The target is a bacterial HTH-like domain-containing protein, or possibly one domain of it. Its site is mostly helical, includes a short loop, and presents many charged side chains.

Target sequence: MTINELGTALGNLYHNAQEGEAVAMIHLFGIKYAKEIKEGRYNKKEIAKAAKMPESYGTEISKGVKLAQYVTVKEKIR

The binder is an antibody Fv, starting as: VH: QVQLQETGGGLVQPGASMKLSCKASGFTYTVGSMYWVRQRPGQGLEWVAWIYLSNGNTDYNDKVKGRATITRDTSSNTAYLQMSSLTSEDTAVYYCARSEGFEAYWGQGTTVTVSS VL: DIVLTQTPLTLPVSPGQRATISCRASQSLDFDDDENFQWYQQKPGQPPKLLVYWGSVLASGVPARFSGSGSGTDFTLTIHPVEPEDFATYFCQQDVQFPFTFGGGTKLEIK

The two are predicted to dock like this:
């Protein structure tokens, strides 16, 4: 995946989040794409920028990536 | 069970080229990286090259940059390392490694000896 | 390049004792809120084996007697109690930036 594809995936989760769930969707993104982010060596701040979000949300992506060692994402029906 | 097998080592003359292969077997990968790491006799570990399997992005140790090329064949889960202008400093056991998220796999290594 | 300095170079211990191995980085390994730091074990004639990633997380199948700690520039591997199969060489490694680099190694020897 490219950084723009990752940014699109993040943006879709964040901007379509239900009220009060926006940060949780950033964490969900980090869990879902943890392997891609780690192995592709993507800068998480640059992913946030590609999603048209403040780069400070790179910290929330990192929290999701770390959670991926403990949890997996359920199949999501949208 | 994941296995990595390096081939292509052996005795080479100074100034010659080599091509090493690293074939992965044992399961289907969805994302990951392949690495070449070498170890000179009685010495520590030295990273040589990296390739990201999804898009083919690469990077190299400065000691081999310009004379090394890492490539991949995604259909066979095989990575290659080609190096030219070999010197005695390139004599080492060459390991391939695969990283896939939180898992890391290493081959048994192939020995390259550059005789002077 | 990031230089990793391991101490000690050789560590004699008896089985049952605690072994402590240190690794100091020439610059912080904290990047994007991750610790980009691993420990590897290598026995003669074998490839390296991942023990710890992200500074402190045990790799799959690694016994709980191994423990990684530290952040930033200072990292520690602790083995307690040392078992006979633990006598090997240990390498620290950073993957925060290219080129990836390894420490010089610490040989854990029977006392």
């Amino acid at each position: 995946m490219t950084i723009n594809e990752l940014g699109t995936a993040l943006g879709n989760l964040y901007h379509n989040a239900q009220e009060g769930e926006a940060v949780a969707m950033i964490h969900l993104f980090g869990i879902k794409y943890a392997k891609e982010i780690k192995e592709g060596r993507y800068n998480k701040k640059e992913i946030a920028k590609a999603a048209k979000m403040p780069e400070s949300y790179g910290t929330e992506i990192s929290k999701g990536v770390k959670l991926a060692q403990y949890v997996t994402v359920k199949e999501k029906i949208r | 069970q994941v296995q990595l097998q390096e081939t292509g080592g052996g005795l080479v003359q100074p100034g010659a080229s080599m091509k090493l292969s690293c074939k992965a077997s044992g399961f289907t990968y969805t994302v990951g990286s392949m690495y070449w790491v070498r170890q000179r006799p009685g010495q520590g570990l030295e990273w040589v090259a990296w390739i990201y399997l999804s898009n083919g992005n690469t990077d190299y140790n400065d000691k081999v940059k310009g004379r090394a090329t890492i490539t991949r064949d995604t259909s066979s889960n095989t990575a290659y390392l080609q190096m030219s202008s070999l010197t005695s400093e390139d004599t080492a056991v060459y390991y391939c490694a695969r990283s896939e998220g939180f898992e890391a796999y290493w081959g048994q290594g192939t020995t390259v000896t550059v005789s002077s | 390049d990031i230089v990793l300095t391991q101490t000690p170079l050789t560590l004699p211990v008896s089985p049952g004792q605690r072994a402590t191995i240190s690794c100091r980085a020439s610059q912080s390994l904290d990047f994007d809120d991750d610790e980009n730091f691993q420990w590897y074990q290598q026995k003669p004639g074998q490839p390296p084996k991942l023990l710890v990633y992200w500074g402190s997380v045990l790799a799959s199948g690694v016994p709980a007697r191994f423990s990684g700690s530290g952040s930033g520039t200072d990292f520690t591997l602790t083995i307690h109690p040392v078992e006979p199969e633990d006598f090997a060489t240990y390498f620290c490694q950073q993957d925060v930036q290219f080129p990836f680099t390894f420490g010089g190694g610490t040989k854990l020897e029977i006392k």

Numbering runs sequentially along each chain. Binder residues are marked VH or VL, and unmarked residues belong to the target. All structures and outcomes here are predicted by computation, not measured. Each variant is made from, and compared with, the template: the best design so far.

Problem: What do VH V31I and VL F31Y do to the starting design?

Solution: The pair is computed to be strongly favorable and becomes the template. VH Ile31 rests against Lys35 and Glu36, as valine does. VL Phe31 only grazes Asn43, whereas tyrosine, with its added hydroxyl, hydrogen-bonds to it. Neighboring VL Asp32 also gains contacts with Asn43 and Lys44. A better fit along this loop may help, though neither replacement is tested alone.

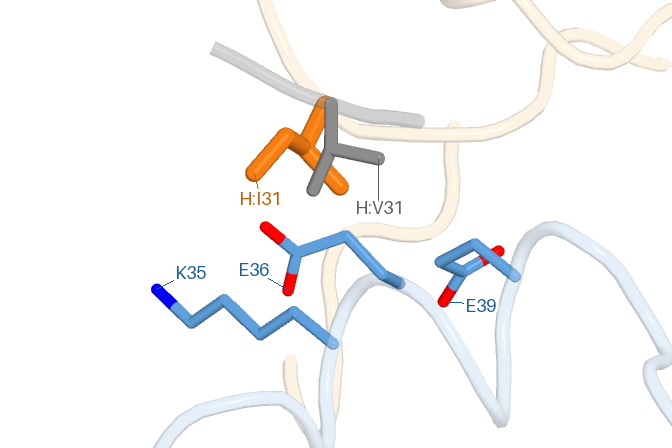
VH V31I beside Lys35, Glu36 and Glu39, with the old side chain gray, the new one orange and target residues blue. Here and below, any dashes link polar atoms that lie close in one sampled model; a bond that most other predictions lack is treated as absent in the text.

Problem: How do VL D32E and VL V57T fare?

Solution: They are computed to be strongly unfavorable. In the template, VL Asp32 forms a salt bridge and hydrogen bonds with Lys44, while VL Val57 hardly reaches Gln69. Glutamate keeps the charge but may be too long for that arrangement. The variant yields no reliable model of the complex, so this remains a guess.

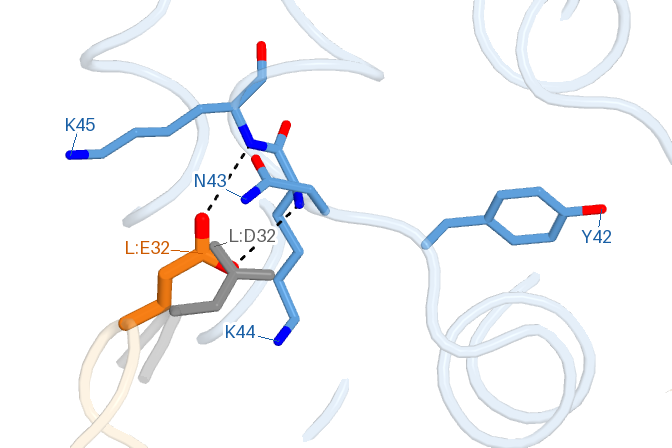
VL D32E with Tyr42, Asn43, Lys44 and Lys45.

Problem: What follows from VL D34Q with VL V57N?

Solution: This variant is computed to be strongly unfavorable. VL Asp34 pairs with both Lys44 and Lys66, and neutral glutamine cannot form those salt bridges. That is a plausible cost, but the binder cannot be placed with confidence.

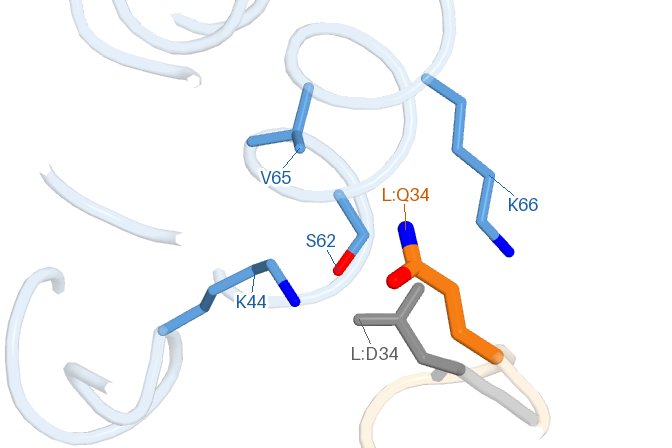
VL D34Q, laid onto the template's pose, near Lys44, Ser62 and Lys66.

Problem: What is the effect of VH G101L and VL F98T?

Solution: The effect is computed to be unfavorable. The backbone of VH Gly101 hydrogen-bonds to Lys38 and Glu39; leucine trades those bonds for packing against Ala34 and Lys38. VL Phe98 lies against Arg41, but the smaller threonine finds no lasting contact. Either loss could matter.

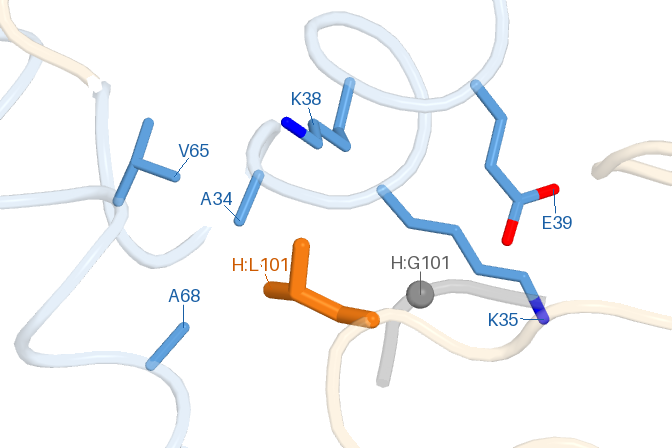
VH G101L among Ala34, Lys38 and Glu39.

Problem: And VH G101Y with VL V57L?

Solution: The pair is computed to be about neutral, and the template stays. VH Tyr101 keeps the backbone bond to Glu39, loses the one to Lys38, and spreads across two helices, bonding to the backbones of Val65 and Gln69. VH Phe102 meanwhile loses its packing against Lys38 and Ala68, so gains and losses may cancel. VL Leu57, like valine, only brushes Gln69.

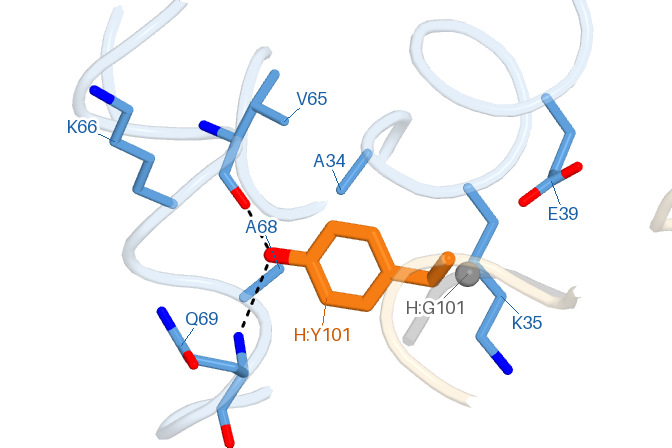
VH G101Y with Ala34, Glu39, Val65 and Gln69.

Problem: What happens with VL D33T and VL Y53H?

Solution: Together they are computed to be strongly unfavorable. VL Asp33 contacts Thr59, Ser62 and Lys66, while threonine holds none of them steadily. In the framework, VL Tyr53 hydrogen-bonds to Gln69, which the shorter histidine scarcely reaches. Both replacements thus remove polar contacts along one helical stretch.

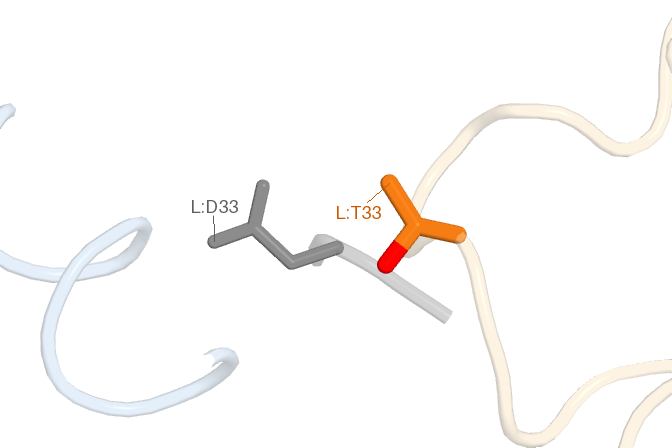
VL D33T, with the old binder laid onto the new pose and no target residue near enough to draw.

Problem: How do VH G32D and VH F102L compare with the template?

Solution: They are computed to be unfavorable. VH Asp32 adds a salt bridge to Lys35 where glycine offers little contact. VH Leu102 keeps the phenylalanine's contacts with Ala68 and Gln69 but not Lys38, and VH Gly101 loses both backbone bonds. The new charge pair apparently fails to offset these losses in CDR-H3.

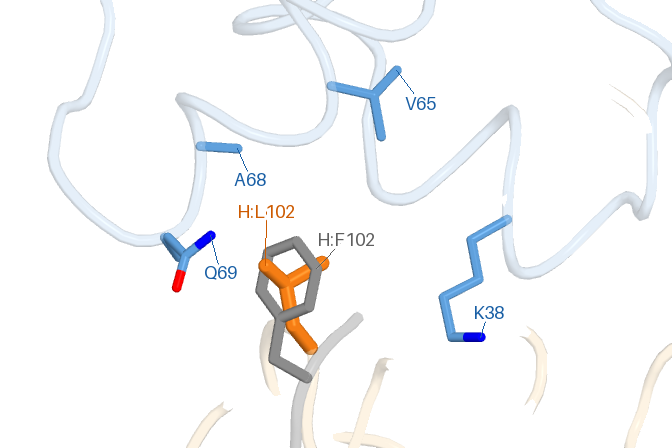
VH F102L beside Lys38, Ala68 and Gln69.

Problem: What comes of VH S54F plus VL D32Q?

Solution: The combination is computed to be unfavorable. VH Phe54 replaces serine's hydrogen bond to the Met1 backbone with packing. VL Gln32 stays against Asn43 and Lys44 but gives up aspartate's salt bridge and one hydrogen bond to Lys44, while gaining a bond to Ser62. The cost could lie at either position.

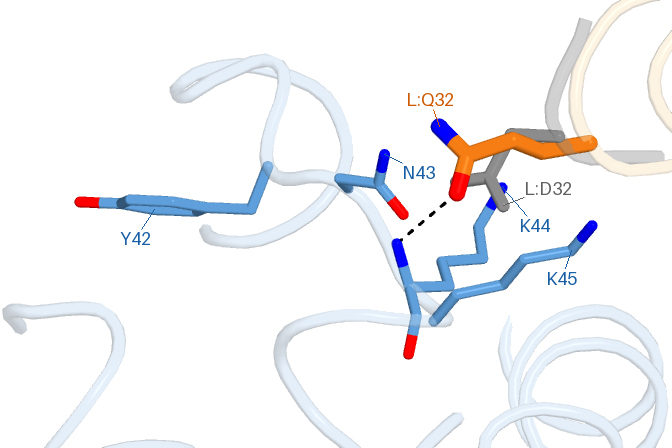
VL D32Q near Asn43 and Lys44.

Problem: What about VH Y29S with VL D32N?

Solution: This variant is computed to be favorable and is carried forward as the template. Neither residue at VH 29 makes steady target contact. VL Asn32 loses the salt bridge but keeps aspartate's other contacts and adds a hydrogen bond to the Tyr42 backbone. Asparagine matches aspartate in size and can also donate hydrogen bonds, suggesting that fit to the backbone matters more here than charge.

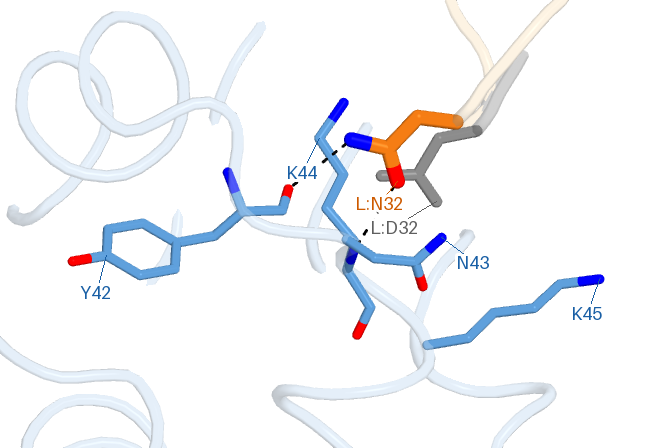
VL D32N alongside Tyr42, Asn43 and Lys44.

Problem: How does the template respond to VH Y52H and VL Y53L?

Solution: The replacements are computed to be strongly unfavorable. VH Tyr52 covers Glu39 and Gly40, and VL Tyr53 packs and hydrogen-bonds with Gln69. Histidine offers a smaller ring and leucine no hydroxyl, but without a dependable pose their contacts are unknown.

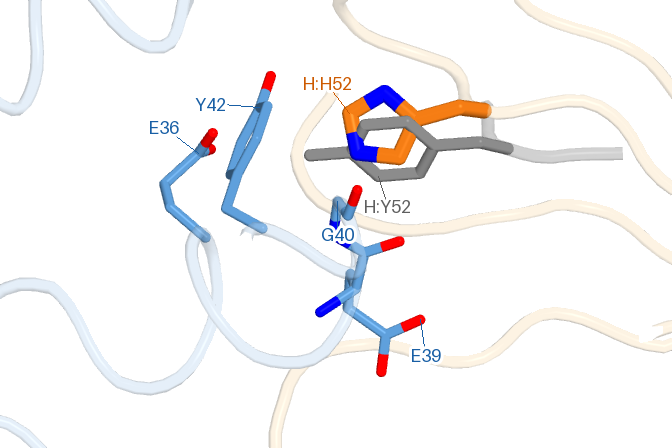
VH Y52H with Glu36, Glu39, Gly40 and Tyr42.

Problem: What results from VH I31R and VH Y52L?

Solution: The result is computed to be strongly unfavorable. VH Ile31 lies against Lys35, Glu36 and Glu39. Arginine would bring a long, positive side chain near Lys35, while leucine removes the flat ring over Gly40. No trustworthy complex emerges to check either explanation.

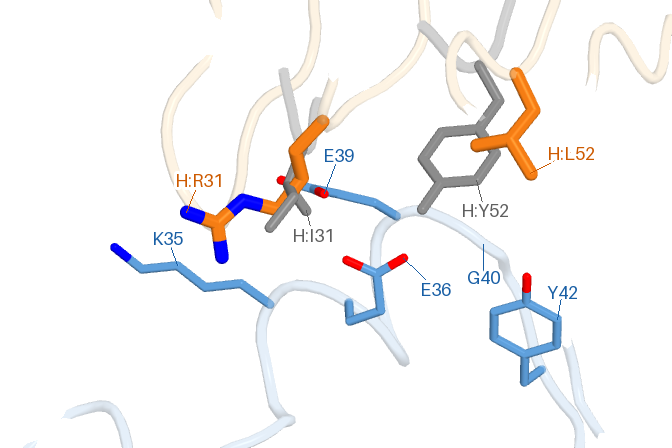
VH I31R and VH Y52L near Lys35, Glu36, Glu39 and Gly40.

Problem: Where do VL N32I and VL D95E lead?

Solution: They are computed to be strongly unfavorable. VL Ile32, whose side chain cannot hydrogen-bond, leaves Tyr42, Asn43 and Lys44 for Lys45, Gly58 and Thr59. VL Glu95 forms a salt bridge with Arg41 in place of a backbone bond. Losing the hydrogen bonds along the loop probably outweighs that gain.

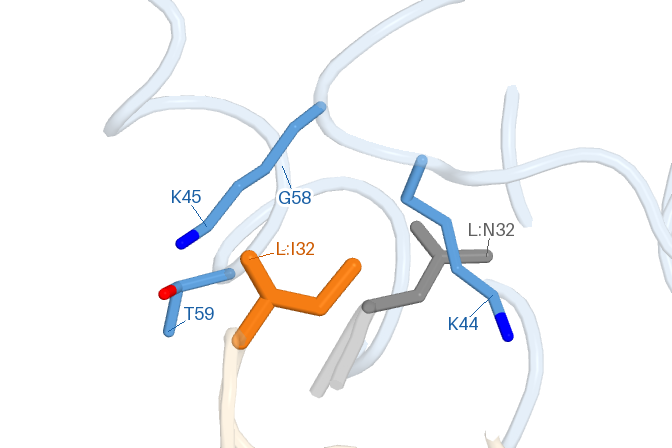
VL N32I near Lys45, Gly58 and Thr59, with the old binder laid onto the new pose.

Problem: What if VH Y52F is combined with VH F102Y?

Solution: This exchange is computed to be strongly unfavorable. Both rings keep their packing partners; VH Phe52 adds Glu36 and Tyr42, and VH Tyr102 bonds to the Val65 backbone. These local contacts do not explain the outcome, although elsewhere VL Asn32 loses Tyr42 and Asn43.

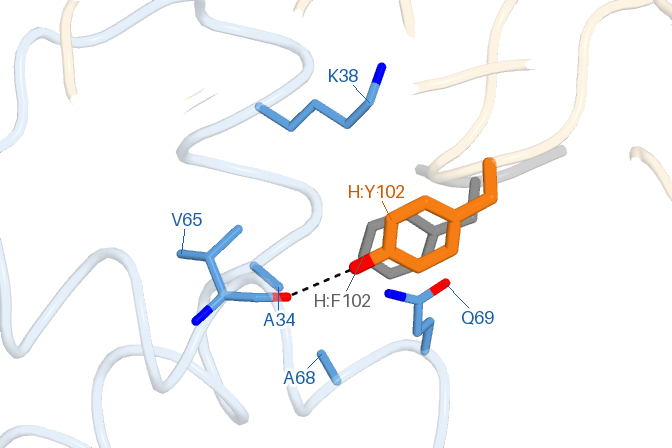
VH F102Y among Lys38, Val65, Ala68 and Gln69.

Problem: How do VL N32Y and VL V57K perform?

Solution: The pair is computed to be strongly unfavorable. VL Tyr32 gives up asparagine's bonds to the Tyr42 and Lys44 backbones and reaches toward Glu55, Gly58 and Thr59, perhaps because the ring is too large for the original niche. VL Lys57 remains at the fringe, near Gln69 and Tyr70.

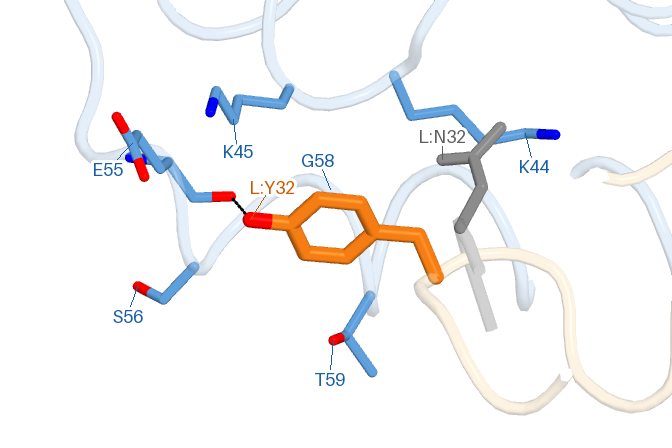
VL N32Y near Lys44, Glu55 and Thr59, with the old binder laid onto the new pose.

Problem: What do VH F102S and VL F98L bring?

Solution: The change is computed to be strongly unfavorable. VH Phe102 spans Lys38, Ala68 and Gln69, whereas serine merely skims Lys38. VL Leu98 still meets Arg41. The lost ring at VH 102 is a likely cause, though CDR-L1 also loses contacts with Tyr42 and Asn43.

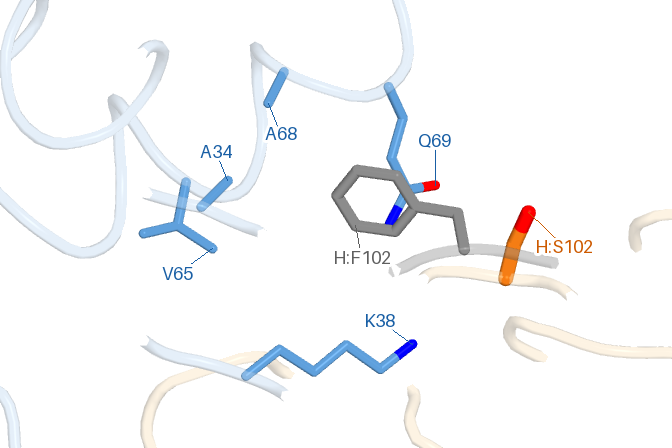
VH F102S with Lys38, Ala68 and Gln69.

Problem: How does VH G101L fare alongside VL V57N?

Solution: This pairing is computed to be unfavorable. VH Leu101 packs against Ala34, Lys35 and Lys38 and keeps the backbone bond to Glu39, while VL Asn57 gains a bond to Gln69. As in the earlier leucine variant, however, Lys38 loses both its bond to VH 101 and its packing with VH Phe102. Tyrosine incurs those losses too, but may compensate through its wider contacts.

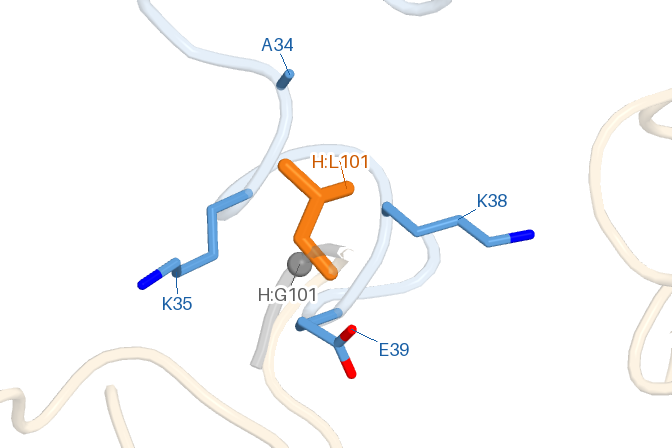
VH G101L beside Ala34, Lys35, Lys38 and Glu39.

Problem: What is the outcome of VH I31N with VL F100L?

Solution: It is computed to be strongly unfavorable. Polar VH Asn31 loses isoleucine's packing on the helix, and VL Leu100 retains little of phenylalanine's contact with Arg41. VH Gly101 also loses both backbone bonds. Nonpolar bulk at the replaced positions may help seat the nearby polar contacts.

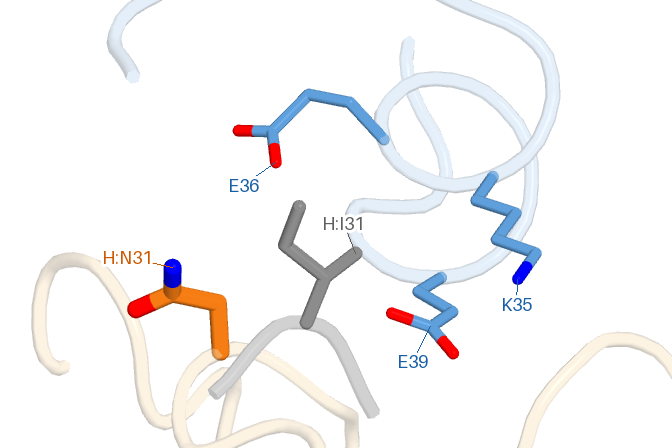
VH I31N near Lys35, Glu36 and Glu39.

Problem: What happens with VH G32A and VL V96A?

Solution: The variant is computed to be favorable and becomes the template. VH Ala32, like glycine, only grazes Glu39. VL Ala96 loses valine's backbone bond to Arg41, and a few other contacts disappear, including the bond from VL Tyr31 to Asn43. The contacts do not account for this improvement.

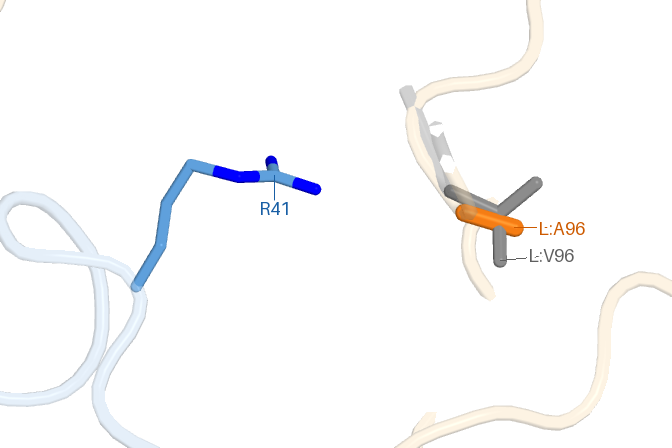
VL V96A next to Arg41.

The best design overall carries VH Y29S, V31I and G32A together with VL F31Y, D32N and V96A. It is computed to be far more favorable than the start, and its interface is predicted with confidence.

Final sequence: VH: QVQLQETGGGLVQPGASMKLSCKASGFTSTIASMYWVRQRPGQGLEWVAWIYLSNGNTDYNDKVKGRATITRDTSSNTAYLQMSSLTSEDTAVYYCARSEGFEAYWGQGTTVTVSS VL: DIVLTQTPLTLPVSPGQRATISCRASQSLDYNDDENFQWYQQKPGQPPKLLVYWGSVLASGVPARFSGSGSGTDFTLTIHPVEPEDFATYFCQQDAQFPFTFGGGTKLEIK

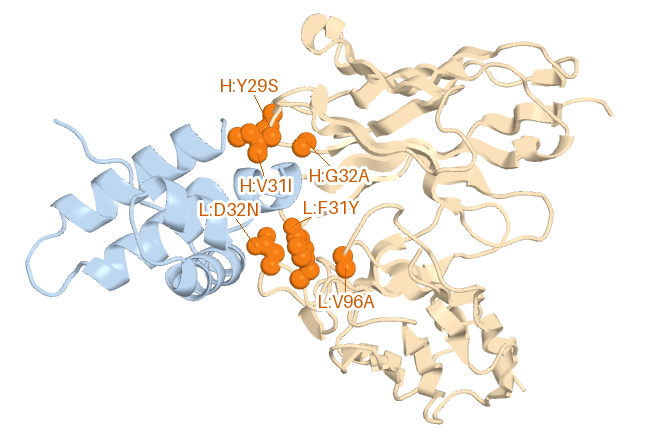
The whole final complex, with the target pale blue, the binder pale orange and side chains that differ from the start as orange spheres.

Because replacements come in pairs, preferences at single positions are inferences. Along Tyr42 to Lys44, the predictions favor a short polar side chain that bonds to the backbone, with asparagine the best tried at VL 32. Around Arg41, they favor keeping the aromatic VH Trp50, VL Phe98 and VL Phe100, plus the acidic VL Asp95. Glu39 takes hydrogen bonds from VH Ser33, VH Ser99 and the VH Gly101 backbone, flanked by nonpolar VH Ile31 and aromatic VH Tyr52. From Thr59 to Gln69, the favored partners are VL Asp33 and the rings of VL Tyr53, VL Trp54 and VH Phe102.

The predictions disfavor longer or nonpolar residues at VL 32, removing the aspartates at VL 33 and VL 34, leucine at VH 101, polar or charged residues at VH 31, and shrinking the interface aromatics. New contacts seldom make up for disturbing these established ones.